# A nanobody interface with iridescent virus protein 029R

The target was uncharacterized protein 029R from Invertebrate iridescent virus 6.

Target sequence: MVERLGIAVEDRSPKLRKQAIRERFVLFKKNTERVEKYEYYAIRGQSIYINGRLSKLQSERYPKMIILLDIFCQPNPRNLFLRFKERIDGKSEWENNFTYAGNNIGCTKEMESDMIRIFNELDDEKRDV

Starting nanobody, numbered sequentially along its chain: QVQLVETGGGLVQPGGSLRLSCTASGFSIGDNFMHWVRQAPGKGLEWLSSIYAFVNLISYADSVKGRFTISRDNAKNTLYLQMNSLQPDDTAVYFCARGRSVYVGIGTDYWGQGTQVTVSS

Here is the predicted structure of the unmutated complex.
Amino acid sequence: MVERLGIAVEDRSPKLRKQAIRERFVLFKKNTERVEKYEYYAIRGQSIYINGRLSKLQSERYPKMIILLDIFCQPNPRNLFLRFKERIDGKSEWENNFTYAGNNIGCTKEMESDMIRIFNELDDEKRDV
Amino acid sequence: QVQLVETGGGLVQPGGSLRLSCTASGFSIGDNFMHWVRQAPGKGLEWLSSIYAFVNLISYADSVKGRFTISRDNAKNTLYLQMNSLQPDDTAVYFCARGRSVYVGIGTDYWGQGTQVTVSS
């Protein structure tokens, strides 16, 4: 009985379900009133949960946050933030210009656009893995 | 297929107003950074305004702040630019664009064909 009904009732489009669980990466500037050691924050997770996490962070911690980057990531066994760290460690002009604590990122304001460009370039390199 | 189509351009006298529309297909404007950019005759591209839906983020270039208003209608999948107090140096082709970042020069992957705005006596 239940098995005969399960096909019609529970069968959701795999494409819609896969898009809902795609890795999404959002980078934001905290833009706090007091200067913090880590001015930027990287948040990642399944796409369907990201807006709620952003809204909660804005309302509870960072009311003046500025969203800098929002990517639906290409499939990759290594997440975008890890690949960013690996790219920076391999370049002498970037070495020690970025600092990290968990999801927090520290760098100068002058490096903000370079940081965003590197994240975009890394996601565009999806075929390297 | 992703498409962006701008409409609403035309000839207007100094001090006048126009509202530009950008209708998107193939994606939701509510899930993306959307930008207005213009190109005056013989000049490079000038970023004007951006909107990002998830946290109600709107920004403007200083040159248009207070005169131009960006907005969107997610149900119609349409981006708008209300332009008031137009002057001859606002004459340009106006483009809408989709991007993945706050910087229009980084991660912008689709552009409309543009709509001409001419401010002249």
């Amino acid at each position: 009985m239940v098995e005969r009904l399960g096909i019609a009732v529970e069968d959701r489009s795999p494409k819609l379900r896969k898009q809902a669980i795609r890795e999404r990466f959002v980078l934001f500037k905290k833009n706090t009133e007091r200067v913090e050691k880590y001015e930027y924050y990287a948040i990642r997770g399944q796409s369907i949960y990201i807006n709620g996490r952003l809204s909660k962070l804005q309302s509870e911690r960072y009311p003046k946050m500025i969203i800098l980057l929002d990517i639906f990531c290409q499939p990759n066994p290594r997440n975008l933030f890890l690949r960013f760290k690996e790219r920076i460690d391999g370049k002498s002009e970037w070495e020690n210009n970025f600092t990290y604590a968990g999801n927090n990122i520290g760098c100068t304001k002058e490096m903000e656009s370079d940081m965003i460009r590197i994240f975009n370039e890394l996601d565009d390199e999806k075929r390297d893995v | 297929q992703v498409q962006l189509v701008e409409t609403g351009g035309g000839l207007v006298q100094p001090g006048g107003s126009l509202r530009l529309s950008c209708t998107a297909s193939g994606f939701s404007i509510g899930d993306n950074f959307m930008h207005w950019v213009r190109q005056a005759p013989g000049k490079g591209l000038e970023w004007l305004s951006s909107i990002y839906a998830f946290v109600n983020l709107i920004s403007y270039a200083d040159s248009v702040k207070g005169r131009f208003t960006i907005s969107r209608d997610n149900a119609k999948n349409t981006l708008y630019l209300q332009m008031n107090s137009l002057q001859p140096d606002d004459t340009a082709v106006y483009f809408c664009a989709r991007g993945r970042s706050v910087y229009v020069g980084i991660g912008t992957d689709y552009w409309g064909q543009g709509t001409q705005v001419t401010v002249s006596s």

All structures and effects described here were computed, and none was confirmed by experiment.

## CDR3 against the target's strand and helix

The first variant was p.Leu57Val/p.Arg100Thr/p.Tyr103Arg. In the binder's CDR2, Leu57 grazed target Ile66 and Ile67. In CDR3, Arg100 paired its backbone with target Asp70, rested on Ile71, hydrogen-bonded to Asn120 and formed salt bridges with Asp123 and Asp124. Binder Tyr103 hydrogen-bonded to target Glu112 and lay against Ser113 and Ile116.

The combination was expected to reduce affinity greatly, so the starting sequence remained the working design. The variant could not be placed reliably on the target. Removing a positive charge opposite two acidic residues was a plausible cause, although no replacement was tested alone.

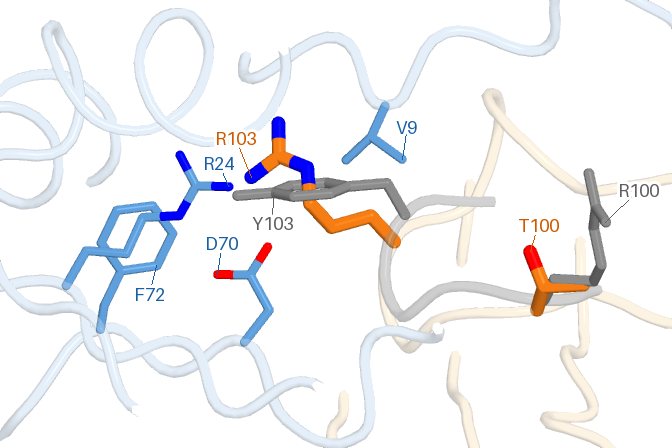
Replacements p.Arg100Thr/p.Tyr103Arg, with the old binder overlaid on the new pose, old side chains gray, new ones orange, and target Val9, Arg24, Asp70 and Phe72 blue. Dashes in these pictures mark polar contacts in a single prediction; the text follows the consensus of the predictions, so the two can differ.

In p.Ser101Leu/p.Ile106Lys, both sites lay in CDR3. Ser101 touched target Leu69, while Ile106 sat against Ser113, Ile116, Arg117 and Asn120 of a target helix. By the model, this variant was far less likely to bind. Its position was uncertain, but leucine may have crowded the strand, or lysine may have been repelled by target Arg117.

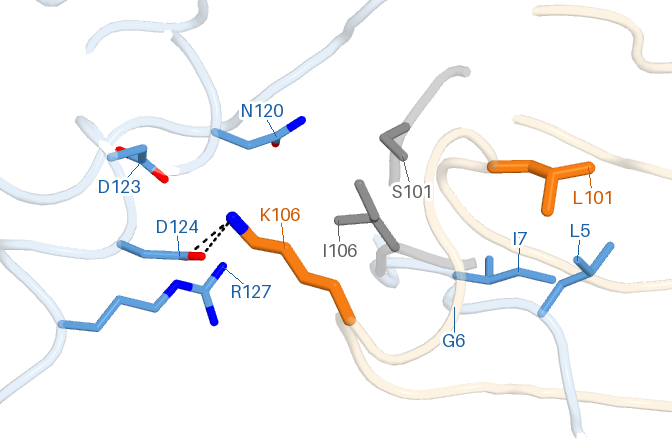
Replacements p.Ser101Leu/p.Ile106Lys with target Leu5, Ile7, Asn120, Asp123 and Asp124, the old binder overlaid on the new pose.

Variant p.Tyr103Asp/p.Ile106Val altered the two binder residues that shared target Ser113 and Ile116. It was predicted to be very damaging, and no dependable complex emerged. Shortening both side chains, and charging one, may have left the nonpolar Ile116 poorly covered.

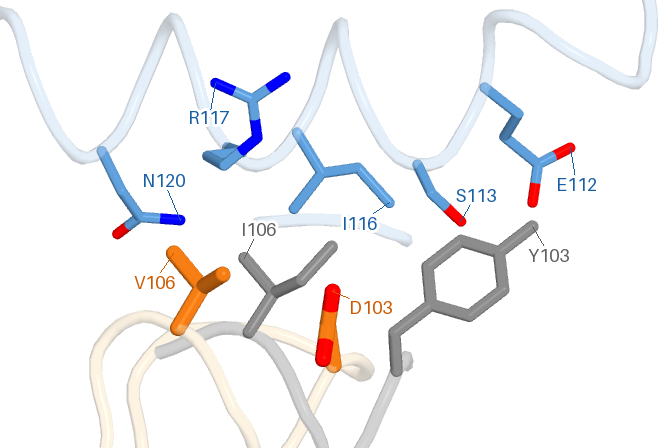
Replacements p.Tyr103Asp/p.Ile106Val with target Glu112, Ser113, Ile116, Arg117 and Asn120.

Next came p.Phe54Gln/p.Val102Leu/p.Ile106Val. Besides the helix contact at Ile106, this changed CDR2's Phe54, which leaned on target Asn51, and CDR3's Val102, which met target Leu68 through both packing and a backbone hydrogen bond. The set was expected to reduce affinity sharply. With no trustworthy structure, the loss could not be traced to any one replacement.

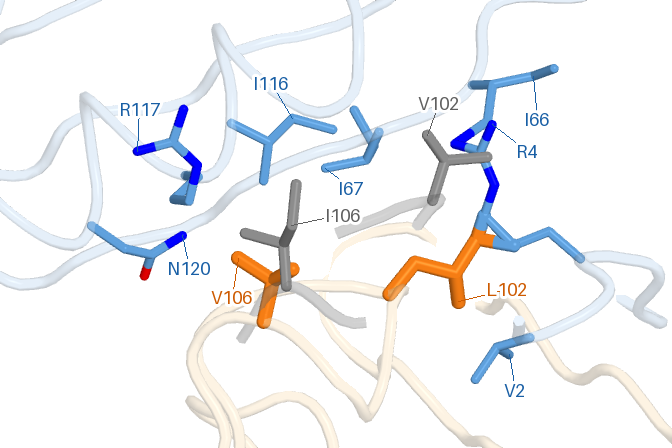
Replacements p.Val102Leu/p.Ile106Val with target Ile66, Ile67, Ile116, Arg117 and Asn120.

The single replacement p.Val102Trp changed only that backbone partner of target Leu68. It was predicted to be highly harmful, and the binder found no convincing position. Backbone pairing holds two chains close together, so there was probably too little room for tryptophan's large ring.

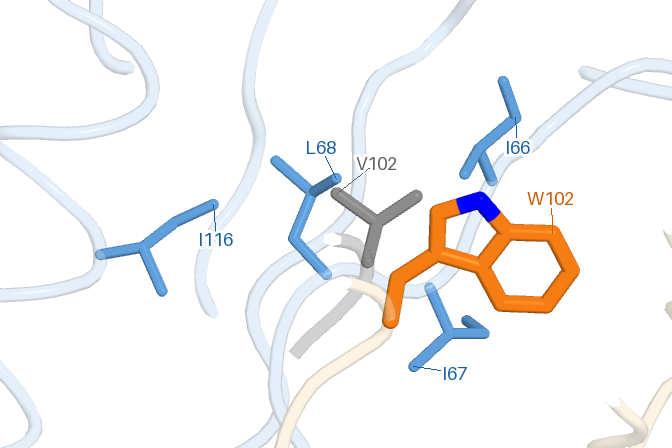
Replacement p.Val102Trp with target Ile66, Ile67, Leu68 and Ile116.

## CDR1 and CDR2 around target Asn51 and Phe72

With p.Phe54Pro, the CDR2 aromatic ring resting on target Asn51 gave way to proline. This was expected to enhance affinity, and the variant became the working design.

Proline kept the Asn51 contact, while its surroundings shifted. Binder Asp31 gained a salt bridge to target Arg24 and a hydrogen bond to Asn51, and binder Tyr52 traded its bond to Arg24 for packing against target Leu54. In CDR3, Ser101 stopped packing against target Leu69, and Ile106 left target Ser113. A compact residue that restricts the backbone may have let CDR1 and CDR2 settle closer to the target.

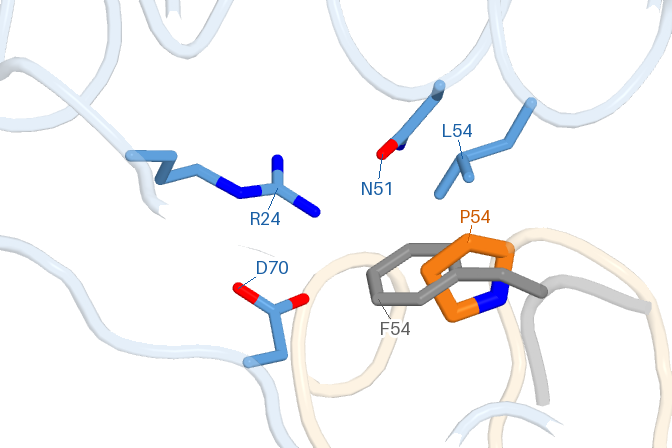
Replacement p.Phe54Pro with target Arg24, Asn51, Leu54 and Asp70.

Variant p.Asn32Tyr/p.Ser101Thr replaced a CDR1 asparagine that only brushed target Phe72 and a CDR3 serine now hydrogen-bonded to the backbone of target Leu68. The pair was predicted to be advantageous and was carried forward. Tyr32 packed against target Phe72, and Thr101 against target Leu69 and Ile116. An aromatic ring and an extra methyl group both suit such nonpolar surfaces, so either or both could have contributed.

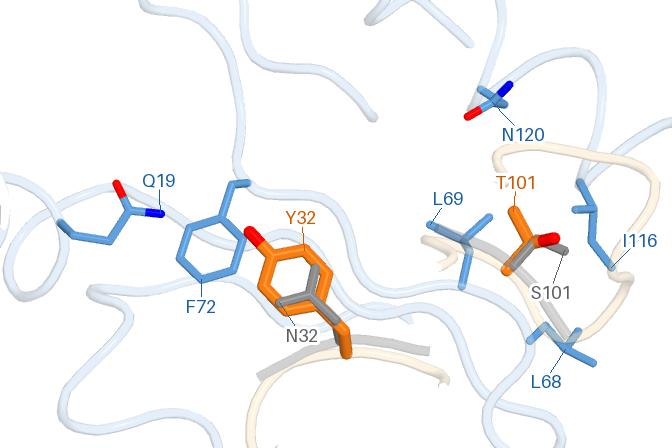
Replacements p.Asn32Tyr/p.Ser101Thr with target Gln19, Leu68, Leu69, Phe72 and Ile116.

In p.Pro54Phe/p.Tyr103Glu, the proline on target Asn51 reverted, and the tyrosine over target Ser113 and Ile116 became acidic. The model made this variant much less likely to bind and gave it no reliable placement. Losing proline probably cost something, and glutamate may also have been unwelcome near target Glu112.

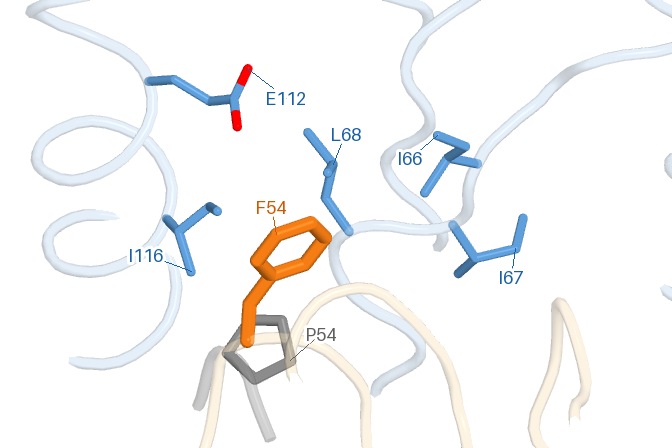
Replacement p.Pro54Phe with target Ile66, Ile67, Leu68, Glu112 and Ile116, the old binder overlaid on the new pose.

Replacement p.Gly30Asn added a side chain to a CDR1 residue whose backbone hydrogen-bonded to target Asn51. It was predicted to be harmless but no improvement, and was not kept. The bond survived, presumably because it needed no particular side chain. New hydrogen bonds from binder Tyr32 to target Gln19 and from binder Arg100 to the backbone of target Asn120 brought no evident benefit.

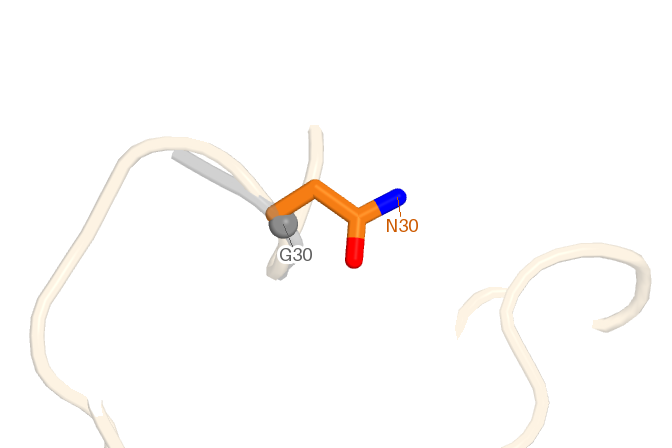
Replacement p.Gly30Asn, with no target residue near enough to be drawn.

## The strand from target Ile66 to Phe72 and its flanks

Variant p.Val102Trp/p.Tyr110Gln changed the valine paired with target Leu68 and a CDR3 tyrosine with no consistent target contact. It was predicted to be severely damaging. Trp102 hydrogen-bonded to the backbone of target Ile67, but the Leu68 pairing was gone. Binder Phe33, Leu57 and Thr101 lost packing against target Leu68, Ile67 and Leu69, respectively, although CDR1 gained contacts with target Arg24 and Asp70. This again suggested that bulk at position 102 disturbed the fit along the strand.

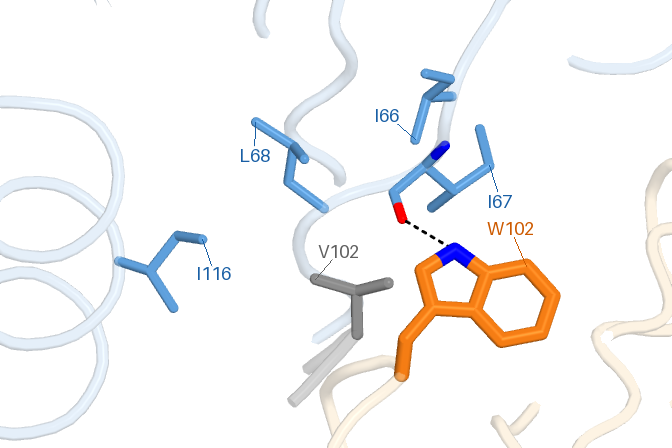
Replacement p.Val102Trp alongside target Ile66, Ile67, Leu68 and Ile116.

Variant p.Val55Leu/p.Val102Pro/p.Ile106Val kept all three sites nonpolar. In CDR2, Val55 touched target Leu54, Gln58 and Ile67, with a backbone hydrogen bond to Gln58. Val102 paired with target Leu68, and Ile106 covered target Ile116, Arg117 and Asn120. The set was predicted to be tolerated, without gain, and the working design stayed.

Leu55 added target Ser55 but lost the hydrogen bond, Pro102 touched target Leu68 without backbone pairing, and Val106 reached only target Asn120. Binder Phe33 and Leu57 also shed strand contacts. Compactness at position 102 may therefore have mattered more than its hydrogen bond, though Leu55 could have offset some loss.

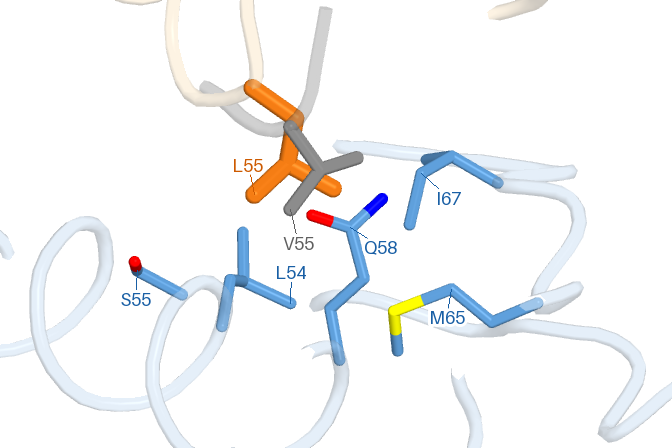
Replacement p.Val55Leu with target Leu54, Ser55, Gln58, Met65 and Ile67.

Replacement p.Pro54His put a polar ring where proline met target Asn51. It was expected to reduce affinity substantially. Histidine still touched Asn51 and even hydrogen-bonded to it, and binder Gly26 and Tyr52 gained bonds to target Lys15 and Arg24, respectively. However, binder Tyr32 left target Phe72, and Tyr52 left target Leu54. The packing that proline supported was apparently worth more than the added hydrogen bonds.

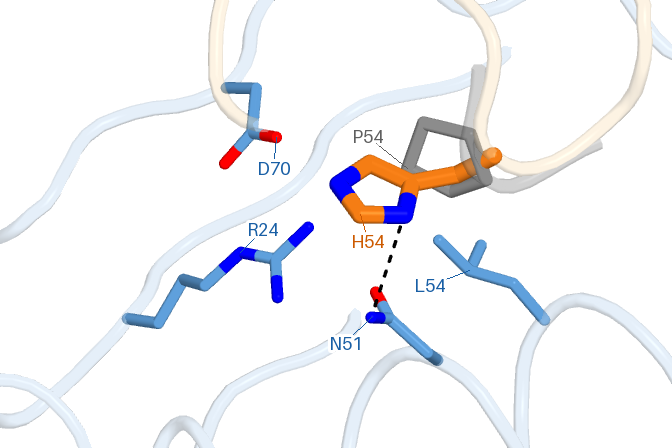
Replacement p.Pro54His with target Arg24, Asn51, Leu54 and Asp70.

Variant p.Asp31Trp/p.Arg100Asn/p.Asp109Gln removed three binder charges. Asp31 engaged target Arg24, Asn51 and Phe72, Arg100 bridged to target Asp123 and Asp124, and CDR3's Asp109 had no lasting partner on the target. By the model, the variant was probably less likely to bind, and it was set aside.

Trp31 spread across target Gln19, Ala20, Arg24, Ser47 and Phe72. Asn100 retained the contacts with target Asp70, Ile71 and Asn120, but both positions lost their salt bridges. Binder Pro54 also left target Asn51, and Val55 lost its bond to target Gln58. These losses may have outweighed tryptophan's broader coverage.

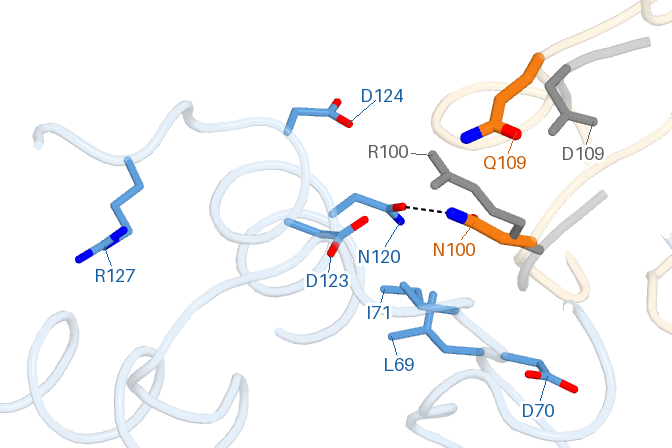
Replacements p.Arg100Asn/p.Asp109Gln with target Asp70, Ile71, Asn120, Asp123 and Asp124.

Every site in p.Phe33Ile/p.Arg100Val/p.Val102Tyr faced the strand. CDR1's Phe33 lay across target Ile67, Leu68 and Leu69, while Arg100 and Val102 paired with the strand's backbone. The combination was predicted to be very harmful and yielded no credible arrangement. Another large residue at 102 and the missing charge at 100 were both reasonable suspects.

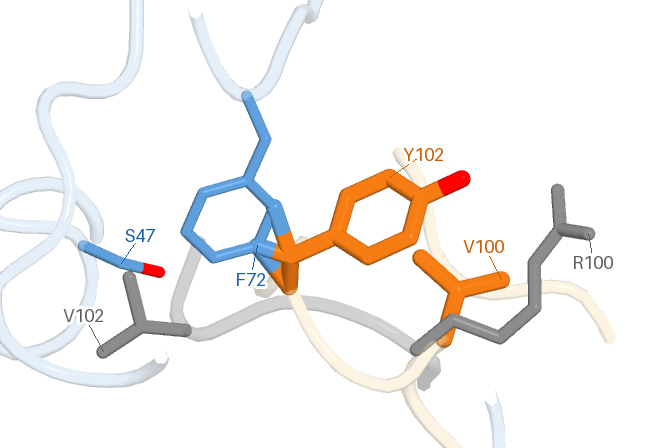
Replacements p.Arg100Val/p.Val102Tyr with target Ser47 and Phe72, the old binder overlaid on the new pose.

Variant p.Asp31Ser/p.Leu57Gln/p.Tyr103Val replaced the aspartate bonded to target Arg24 and Asn51, the leucine against target Ile66 and Ile67, and the tyrosine on target Ser113 and Ile116. It was expected to enhance affinity and became the working design.

Ser31 kept only a contact with target Phe72, and Val103 scarcely reached target Ile116, which binder Ile106 no longer touched. Gln57 preserved leucine's packing and added a hydrogen bond to the backbone of target Ile67. An amide suits an exposed strand edge, making this a plausible source of the gain, but it was not isolated.

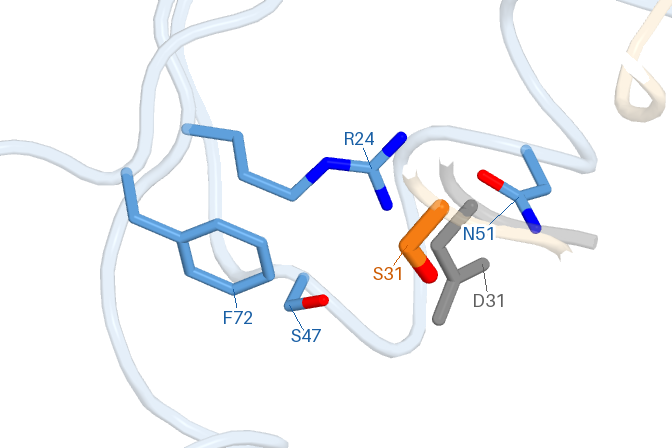
Replacement p.Asp31Ser with target Arg24, Ser47, Asn51 and Phe72.

In p.Gln57Leu/p.Asp109His, that glutamine on target Ile66 and Ile67 reverted, and the binder's noncontacting Asp109 became histidine. The variant was far less likely to bind, by the model, and its placement was unresolved. This fitted a role for glutamine's hydrogen bond, although His109 might instead have disturbed CDR3.

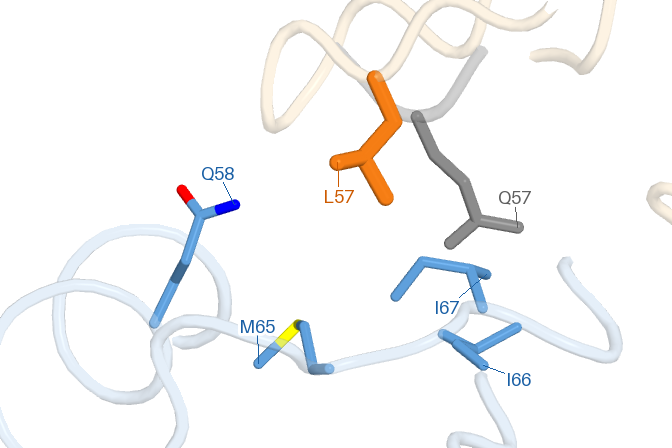
Replacement p.Gln57Leu with target Gln58, Met65, Ile66 and Ile67.

Replacement p.Phe33Val shortened the CDR1 side chain spanning target Ile67, Leu68 and Leu69. It was predicted to be tolerated, with essentially no change, and was not adopted. Val33 made no persistent contact, and binder Val55 and Arg100 lost their packing against target Ile67 and Ile71, respectively. Arg100 also approached the like-charged target Lys126, while Ile106 regained target Ile116. The contacts did not explain why so much lost packing mattered so little.

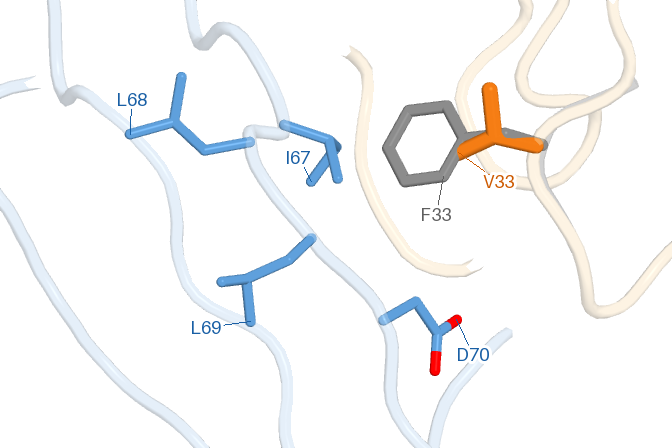
Replacement p.Phe33Val with target Ile67, Leu68, Leu69 and Asp70.

## The interface as a whole

The best design overall carried p.Asp31Ser/p.Asn32Tyr/p.Phe54Pro/p.Leu57Gln/p.Ser101Thr/p.Tyr103Val and was, by the model, far more likely to bind than the starting nanobody.

Final sequence: QVQLVETGGGLVQPGGSLRLSCTASGFSIGSYFMHWVRQAPGKGLEWLSSIYAPVNQISYADSVKGRFTISRDNAKNTLYLQMNSLQPDDTAVYFCARGRTVVVGIGTDYWGQGTQVTVSS

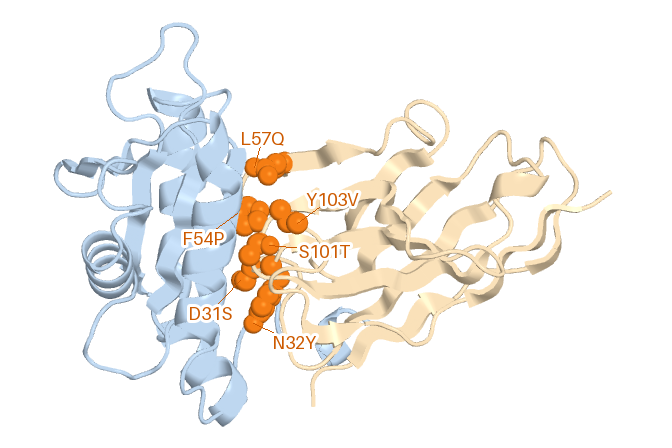
The whole final complex, with the target pale blue, the binder pale orange and side chains that differ from the start as orange spheres.

The predictions favored a binder that followed the target strand from Ile66 to Phe72. In CDR3, this meant backbone pairing at positions 100 and 102, arginine at 100 to reach target Asp123 and Asp124, and a compact residue at 102. Threonine at 101 and a nonpolar side chain at 106 met the neighboring helix.

In CDR2, proline at 54 had the clearest individual support, alongside Tyr52 bonded to target Asp70 and an aliphatic residue at 55. Glutamine at 57 for the strand backbone and CDR1's tyrosine at 32 for target Phe72 were also favored, though, like Thr101, only in combinations. Aromatic rings at binder positions 33 and 103 appeared dispensable.

The predictions argued most directly against tryptophan at 102 and histidine at 54. On evidence from combined replacements, they also disfavored other large residues at 102, losing Arg100, and charges at 103 or 106.